# Shaping a minibinder for a phage-related protein

Our target is a phage-related protein from Bacteroidia, or possibly one domain of it.

Target sequence: MEKPIEVIFLPLAEKFVESIEPKARKKLFQGIRKTKERLIGDWFSKMKGSDGIFEFRFDESGKFYRLFAFWDTEGETETLIAGTHGIAKKTNKTPKDEIRKAERLKREYFEEKKLGDKGN

Starting minibinder, 85 residues: MVERMLRRLLREMAKALEKAPESVRREFERKADEALREYRGMTVDELRERRGDLLDIVFEVGTSAKVGFRLYEMMVDVLDEKARQ

Structure prediction before any mutation:
Amino acid sequence: MEKPIEVIFLPLAEKFVESIEPKARKKLFQGIRKTKERLIGDWFSKMKGSDGIFEFRFDESGKFYRLFAFWDTEGETETLIAGTHGIAKKTNKTPKDEIRKAERLKREYFEEKKLGDKGN
Amino acid sequence: MVERMLRRLLREMAKALEKAPESVRREFERKADEALREYRGMTVDELRERRGDLLDIVFEVGTSAKVGFRLYEMMVDVLDEKARQ
């Protein structure tokens, strides 16, 4: 049996999702749901050369939206798609600084998770 | 039939918003009432054509991304299940 996939939004991703237009948010939610169903396609892919950073891709009203994410497979019952942060851009190219930012947020997530696990 | 199903779904979504700020709950209730009045008497095929409009309730309520995604999932599951009839 496969682990259930659960989704969390890190603070910057939550703010980004709440700030984009409803039609773009709907397309993102469609992509996330398809990923939770373990479908494979163009809306979600790993960034080459990154430390496990993925991006959700969705386009609306002439803007190219990206929401960066990573997997947390350390849990007993779940695989998480943690959204780190998002951007809206006029071109299809993803800046390397955004990938590095997502990698930093991923590290911070796992560091905070370790502190919580060691808490008594 | 369709109205009963939609009313139940909207009631379940309102319960999921139980701990949300009062303004969010009231806005959802207002949108839910509008939806029930607008879609009264629809056939399954008509509801399918208006699926996008029904899903917009989720995005107009102004809740957190996590709760919003949960509501989206609940709505899609019901609408997709209904379409299989």

The site is mostly helical. It combines the target's nonpolar V17, F29 and I32 with V7 and F9 from a strand, alongside acidic E14 and E18 and basic R25, K26, R33 and K36. The binder meets it with helices 3 and 4.

Every structure and binding verdict here is computed, with nothing measured. We compare each mutant with the working design, meaning the best one so far.

## Where helices 3 and 4 meet the target

Would you expect F69->N to make a better or a worse binder? A worse one, by prediction. In helix 4, the binder's F69 rests against the target's F29, I32, R33 and K36, and with asparagine there is no reliable placement of the binder. A small polar amide probably cannot replace a ring lying among nonpolar groups and the long stems of basic side chains.

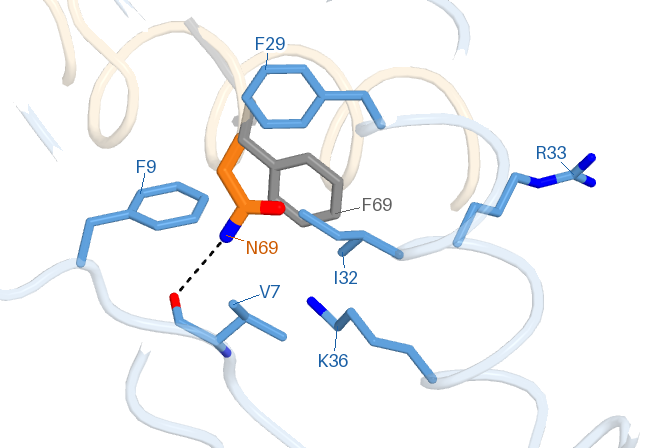
F69->N, with the old side chain in gray, the new one in orange, and the target's V7, F9, F29, I32, R33 and K36 in blue. These views use one predicted model apiece and draw its polar contacts as dashes; only those that persist from model to model count as bonds in the text.

Suppose someone claims that E73->L improves on the working design: do you agree? You should disagree, as it is predicted to bind worse. The binder's E73, in helix 4, forms a salt bridge with the target's K36. Leucine has no charge to offer that lysine, which may be why the mutant's position becomes uncertain.

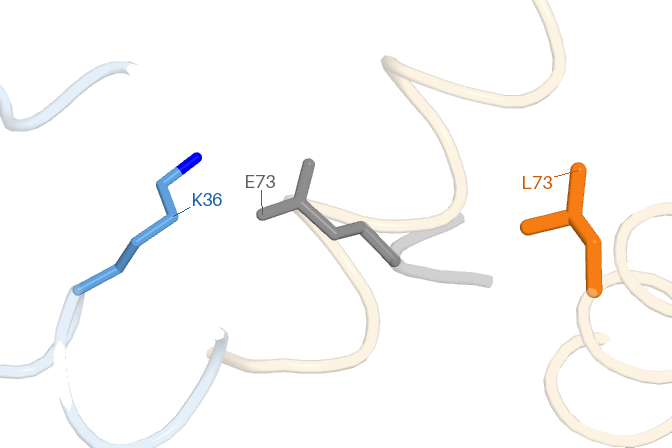
E73->L beside the target's K36, with the mutant laid onto the earlier pose.

What verdict would you give S64->T together with Y72->Q? Unfavourable: predicted binding goes down. The binder's loop residue S64 only grazes the target's E14 and E18, whereas Y72 in helix 4 lies against the target's F29, Q30 and R33. The mutant finds no dependable fit. Losing the ring is the likelier cause, though the two substitutions are not separated.

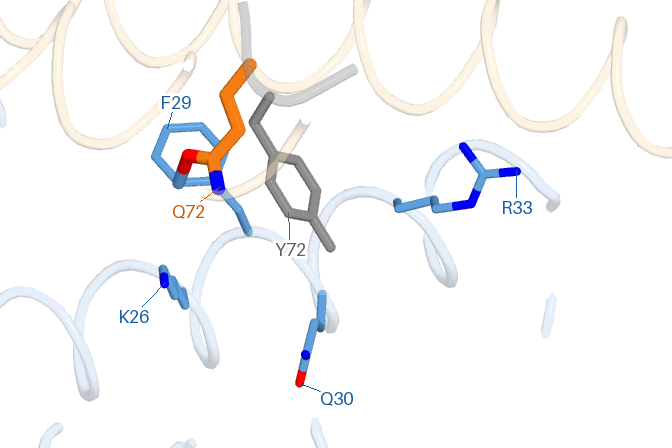
Y72->Q with the target's K26, F29, Q30 and R33.

Does F59->Y with V76->I tighten or loosen the modelled complex? It loosens it. The binder's F59, in helix 3, nestles against the target's R25, K26 and F29, while V76 in helix 4 touches the target's R33. Adding just a hydroxyl and a carbon leaves the docking in doubt, so at least one position may have little room to spare.

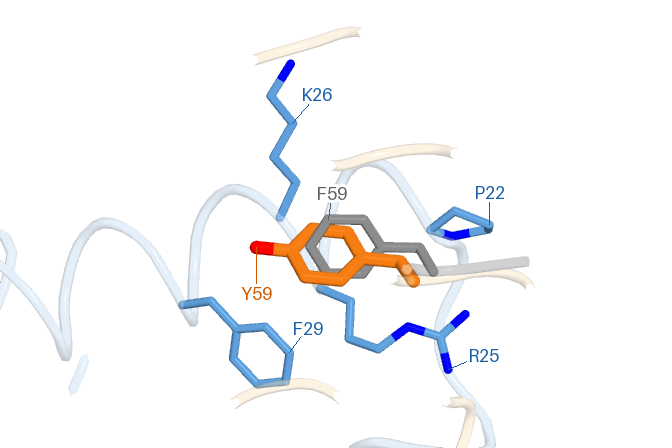
F59->Y with the target's P22, R25, K26 and F29.

How would you summarise the consequence of R48->A? Enhanced binding is predicted, and this mutant becomes the working design. Neither arginine nor alanine at this helix 3 position keeps in steady touch with the target, so contacts do not explain the gain.

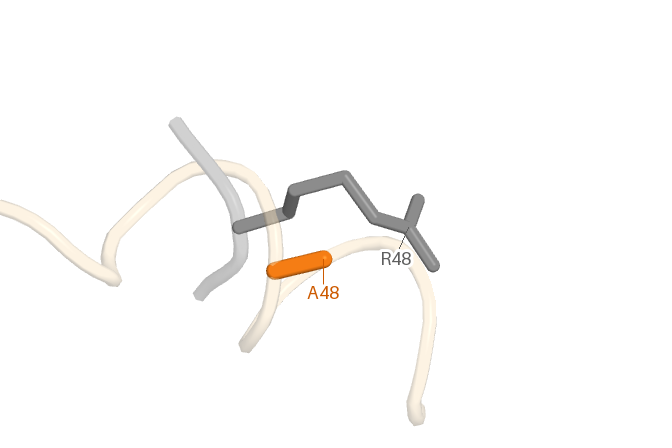
R48->A, with no target residue near enough to draw.

## Along helix 4, from the target's F9 to its K36

Is K66->E likely to make the binder stickier? No, it is expected to be less sticky. The binder's K66 only brushes the target's F9 and E14, yet with glutamate the binder cannot be placed with confidence. A negative charge so near the target's E14 could be repelled.

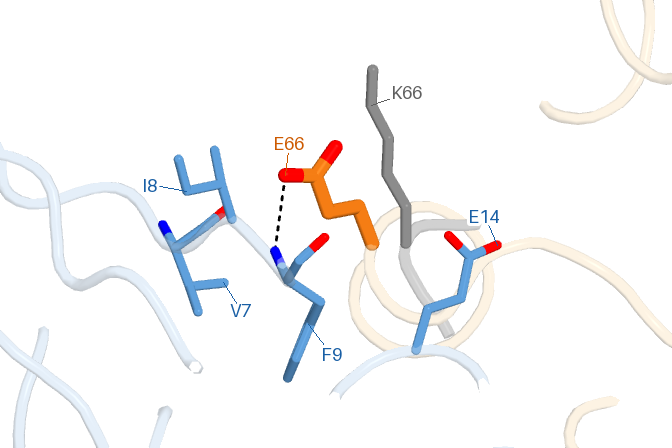
K66->E with the target's V7, I8, F9 and E14.

Can you judge whether A65->K gives a better or a worse binder? A far worse one, in the model. The binder's A65 tucks against the target's F9, E14 and V17, with backbone hydrogen bonds to E14 and E18. Lysine leaves no convincing arrangement. Although the nearby acids might attract its charge, the side chain is probably too long for so close an approach.

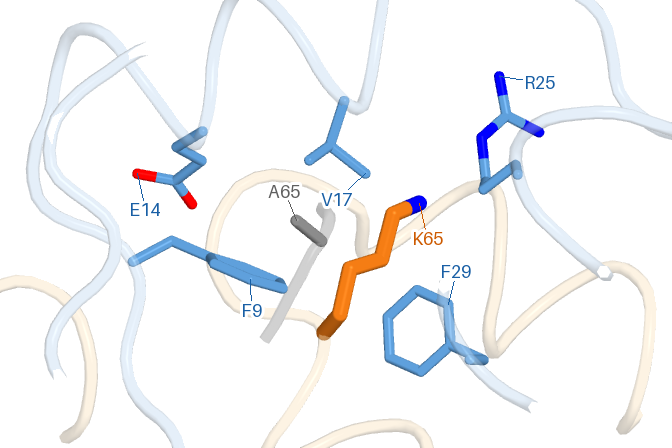
A65->K with the target's F9, E14, V17, R25 and F29.

Would you agree that K66->Y plus E73->K beats the working design? The prediction disagrees: it binds far worse. The binder's K66 lightly touches the target's F9 and E14, and its E73 pairs with the target's K36. No trustworthy complex emerges for the mutant. Turning that salt bridge into a meeting of positive charges plausibly hurts, but the tyrosine may contribute too.

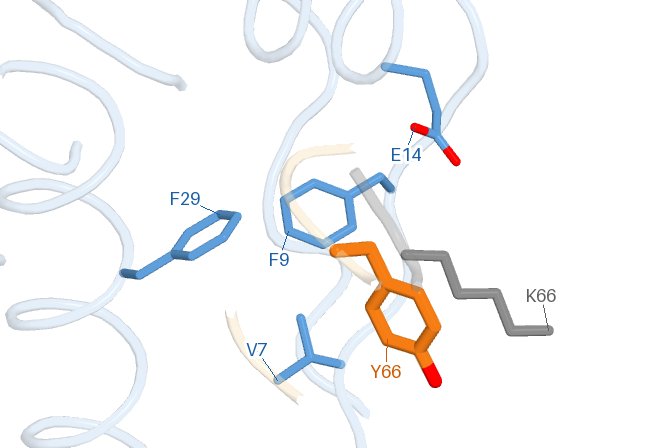
K66->Y laid onto the earlier pose, with the target's V7, F9, E14 and F29.

What is your verdict on Y72->V? Strongly unfavourable: computed binding falls sharply. The binder's tyrosine reaches across the target's F29, Q30 and R33, while the valine mutant has no assured position. Valine is nonpolar but short, and less comfortable in a helix. Taken with the earlier glutamine, this suggests a need for a broad ring.

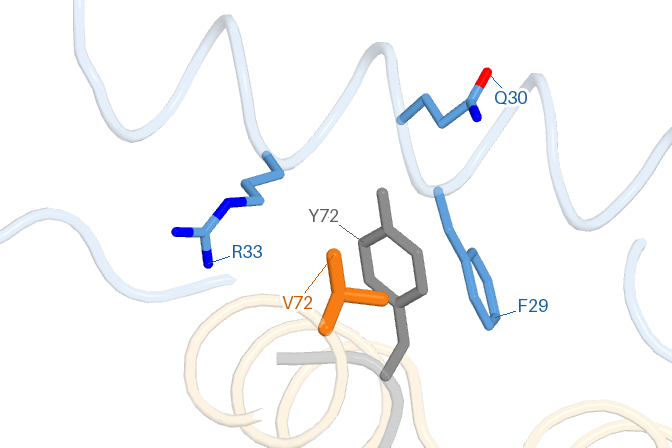
Y72->V laid onto the earlier pose, with the target's F29, Q30 and R33.

## Around the target's K26 and V17

In the model, does L55->E tighten or loosen the complex? It tightens it, and we carry the substitution forward. The binder's L55, in helix 3, leans on the target's K26. Glutamate keeps that contact and adds a salt bridge to the same lysine. This apparently outweighs the like charges that now draw close: binder R51 to target R33, and binder D80 to target E37.

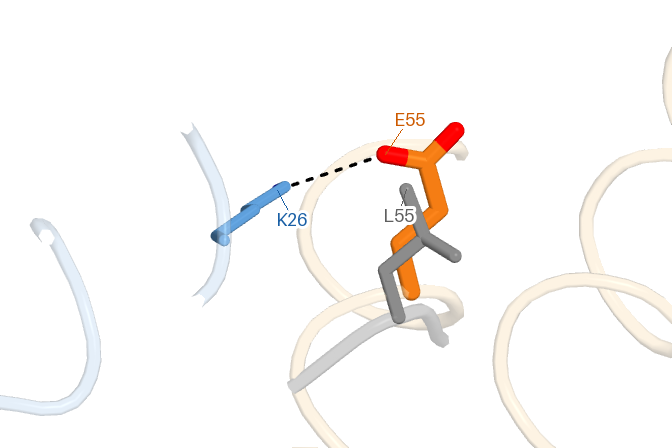
L55->E beside the target's K26.

What, in brief, do L10->F and A65->P do to binding? They greatly enhance it in the prediction, and both join the working design. Binder position 10, in helix 1, has no lasting target contact before or after. Proline at 65 keeps the packing against the target's F9, E14 and V17 and extends it to E18, though the backbone hydrogen bond to E14 goes. Elsewhere, the binder's F69 settles against the target's R33 again, and those like-charge encounters disappear.

Proline is compact and often suits the start of a helix, so it may steady this end of helix 4. Still, neither substitution is tested alone, and we cannot assign the credit.

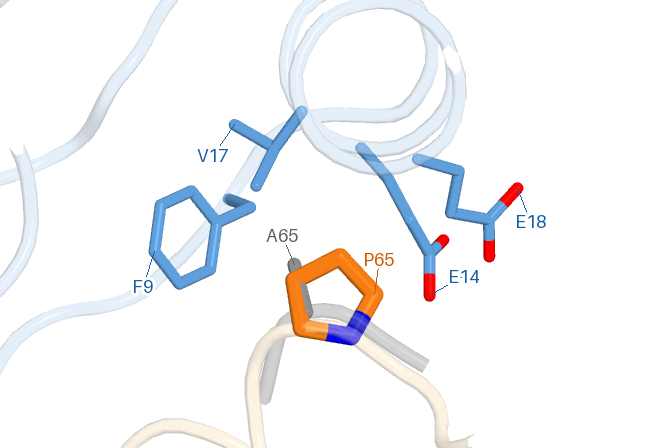
A65->P with the target's F9, E14, V17 and E18.

## The surface facing the target's R33

Should V76->E make the binder stickier toward the target? No, it is predicted to be far less sticky. Glutamate lies against the target's R33 as valine does, but the binder's D80 loses a salt bridge it has by now formed with that arginine. Farther off, the target's K26 loses its backbone hydrogen bond with binder G52 and its salt bridge with binder D56. Another acid on this already acidic helix may shift the whole binder.

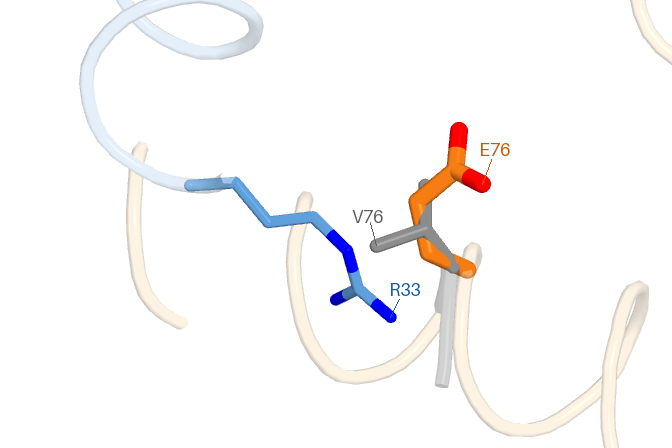
V76->E beside the target's R33.

Could you assess whether Y72->F combined with V76->E makes a better or a worse binder? Neither: predicted binding stays comparable, and the working design stands. The binder's ring at 72 meets the target's F29 and Q30 with or without its hydroxyl, and position 76 still touches the target's R33. Nothing is lost elsewhere this time. Phenylalanine seems to offset the glutamate's cost, although its own contacts do not show how.

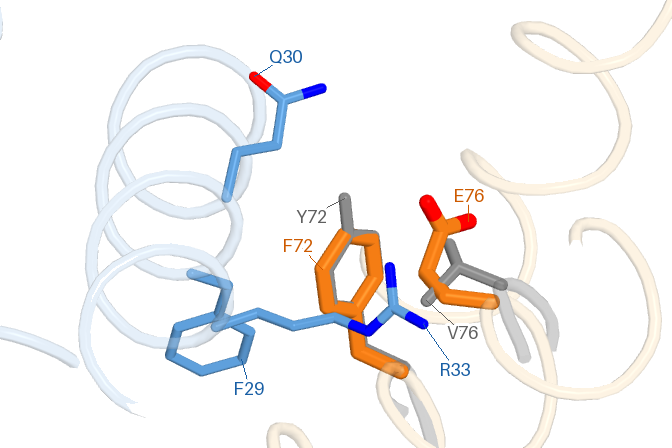
Y72->F and V76->E with the target's F29, Q30 and R33.

If someone says R8->E with V76->E outdoes the working design, do you agree? Disagree, since modelled binding is far worse. Binder position 8, in helix 1, holds no steady target contact either way. E76 now adds a salt bridge to its packing against the target's R33, and the binder's Y72 reaches the target's K26, but binder G52, D56 and F59 all let go of that lysine. The local gain appears too small to cover the losses along helix 3.

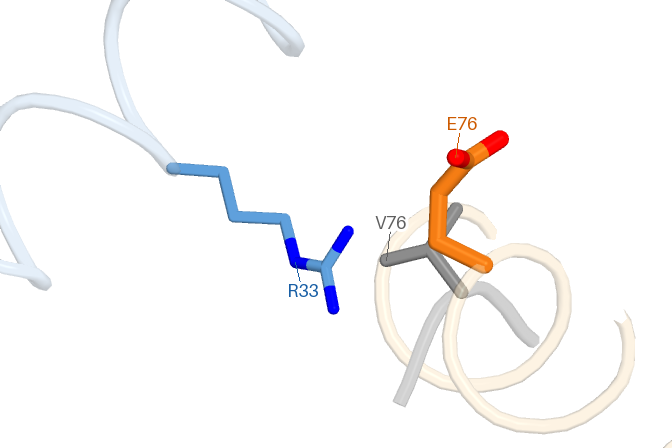
V76->E and the target's R33.

How would you rate D80->E? Unfavourable, with predicted binding going down. Either acid at this helix 4 position forms a salt bridge with the target's R33, but the longer glutamate also comes near the target's E37. The extra reach probably brings repulsion without a new partner.

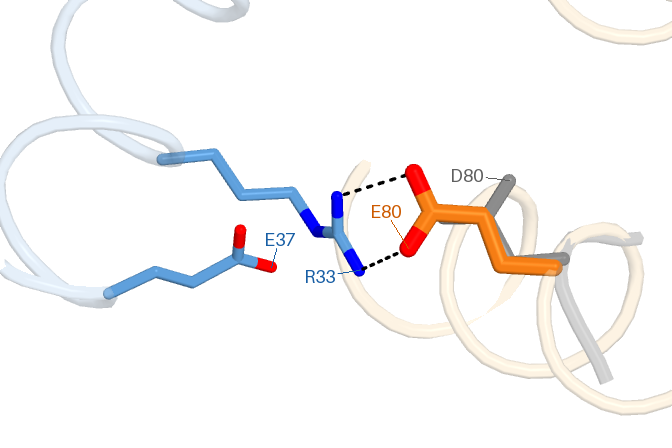
D80->E with the target's R33 and E37.

Do R40->G and V76->E tighten or loosen the computed complex? They loosen it greatly. Binder position 40, in helix 2, has no consistent target contact as either residue. E76 again bridges to the target's R33, while the binder's G52 and D56 lose the target's K26. Glycine may weaken its helix, but V76->E alone already produces a similar setback.

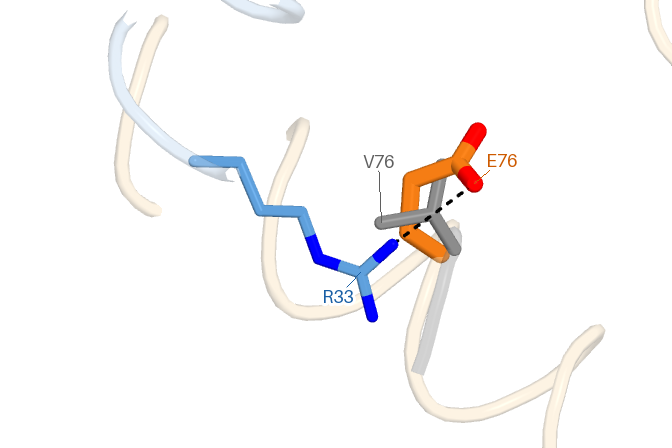
V76->E next to the target's R33.

How would you sum up G52->S paired with V76->E? Much reduced binding, according to the model. The binder's G52, in helix 3, makes a backbone hydrogen bond to the target's K26, whereas serine keeps no stable contact. Binder position 76 still rests on the target's R33. We cannot single out serine, because V76->E breaks the same hydrogen bond by itself.

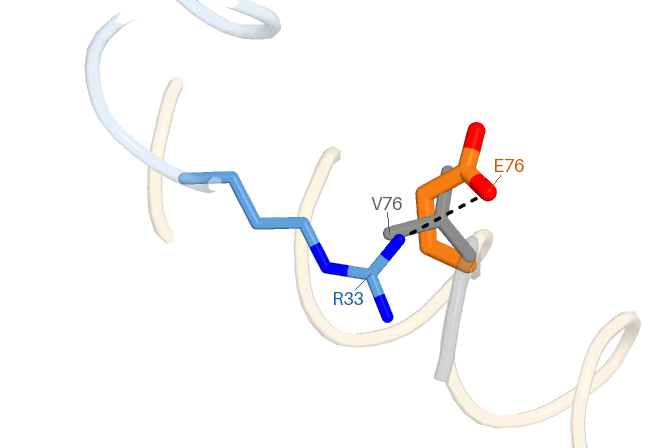
V76->E shown with the target's R33.

## Across the target's F29 and its neighbours

Are Y72->F and K82->I likely to make the binder stickier? Yes, it is expected to be stickier, and both are kept. Phenylalanine preserves tyrosine's contacts with the target's F29 and Q30, so the hydroxyl looks dispensable. Binder position 82, in helix 4, has no regular contact before or after. The contacts leave the gain unexplained, and either substitution could contribute.

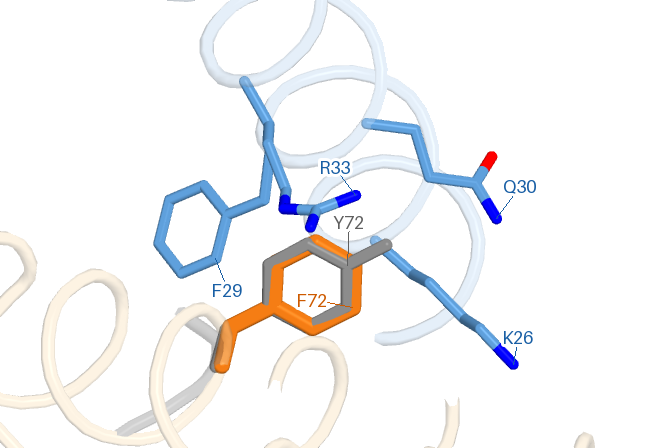
Y72->F with the target's K26, F29, Q30 and R33.

Would you call the mutant with E55->D and P65->H a better or a worse binder? Far worse, as computed. The binder's E55 packs and pairs with the target's K26, and its P65 fits against the target's F9, E14, V17 and E18. With both replaced, the binding arrangement is unclear. Aspartate may fall short of the lysine, and histidine may crowd position 65 as lysine seems to, but their effects cannot be separated.

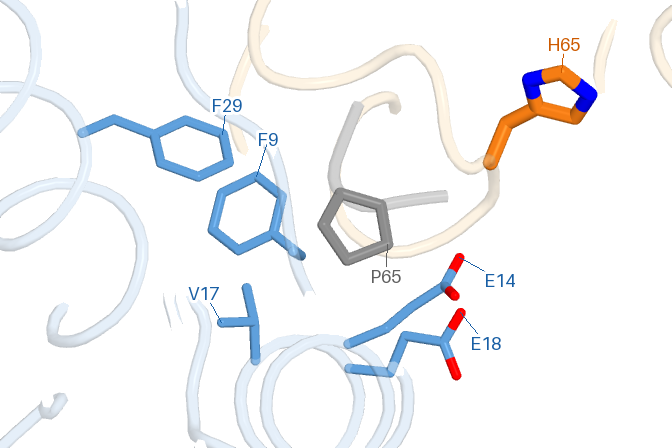
P65->H laid onto the earlier pose, with the target's F9, E14, V17, E18 and F29.

## The interface as a whole

The best design carries L10->F, R48->A, L55->E, A65->P, Y72->F and K82->I. It is predicted to bind far better than the start, with a confidently modelled interface.

Its sequence: MVERMLRRLFREMAKALEKAPESVRREFERKADEALREYRGMTVDELAERRGDLEDIVFEVGTSPKVGFRLFEMMVDVLDEIARQ

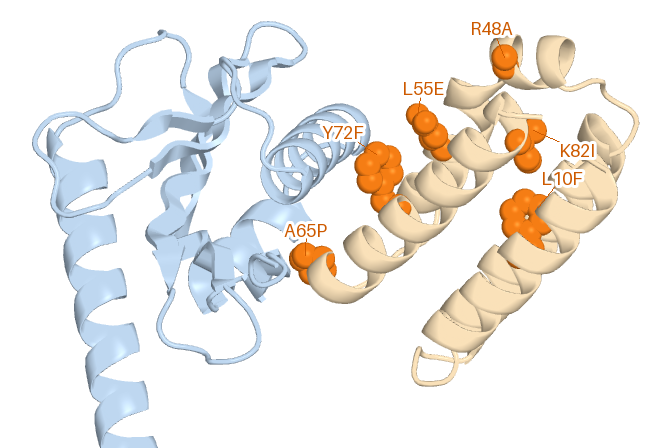
The final complex, with the target in pale blue, the binder in pale orange and side chains that differ from the start as orange spheres.

So what does this target want? The predictions favour aromatic rings at binder positions 59, 69 and 72, gathered around the target's F29, with phenylalanine at each in the best design. They favour a compact residue at binder position 65, where proline fits against the target's F9 and V17. Around that core, they favour acids that reach the target's basic residues: binder E55 and D56 for K26, E73 for K36, and D77 and D80 for R33. The binder's G52 backbone also holds the target's K26, and its V76 rests on the target's R33.

The predictions discourage removing the rings at binder positions 69 and 72, putting bulk at 65, giving up the acid at 73, adding one at 66 or lengthening the one at 80. They also discourage glutamate at 76 while tyrosine occupies 72: even when it gains a salt bridge, helix 3 loses part of its modelled hold on the target's K26.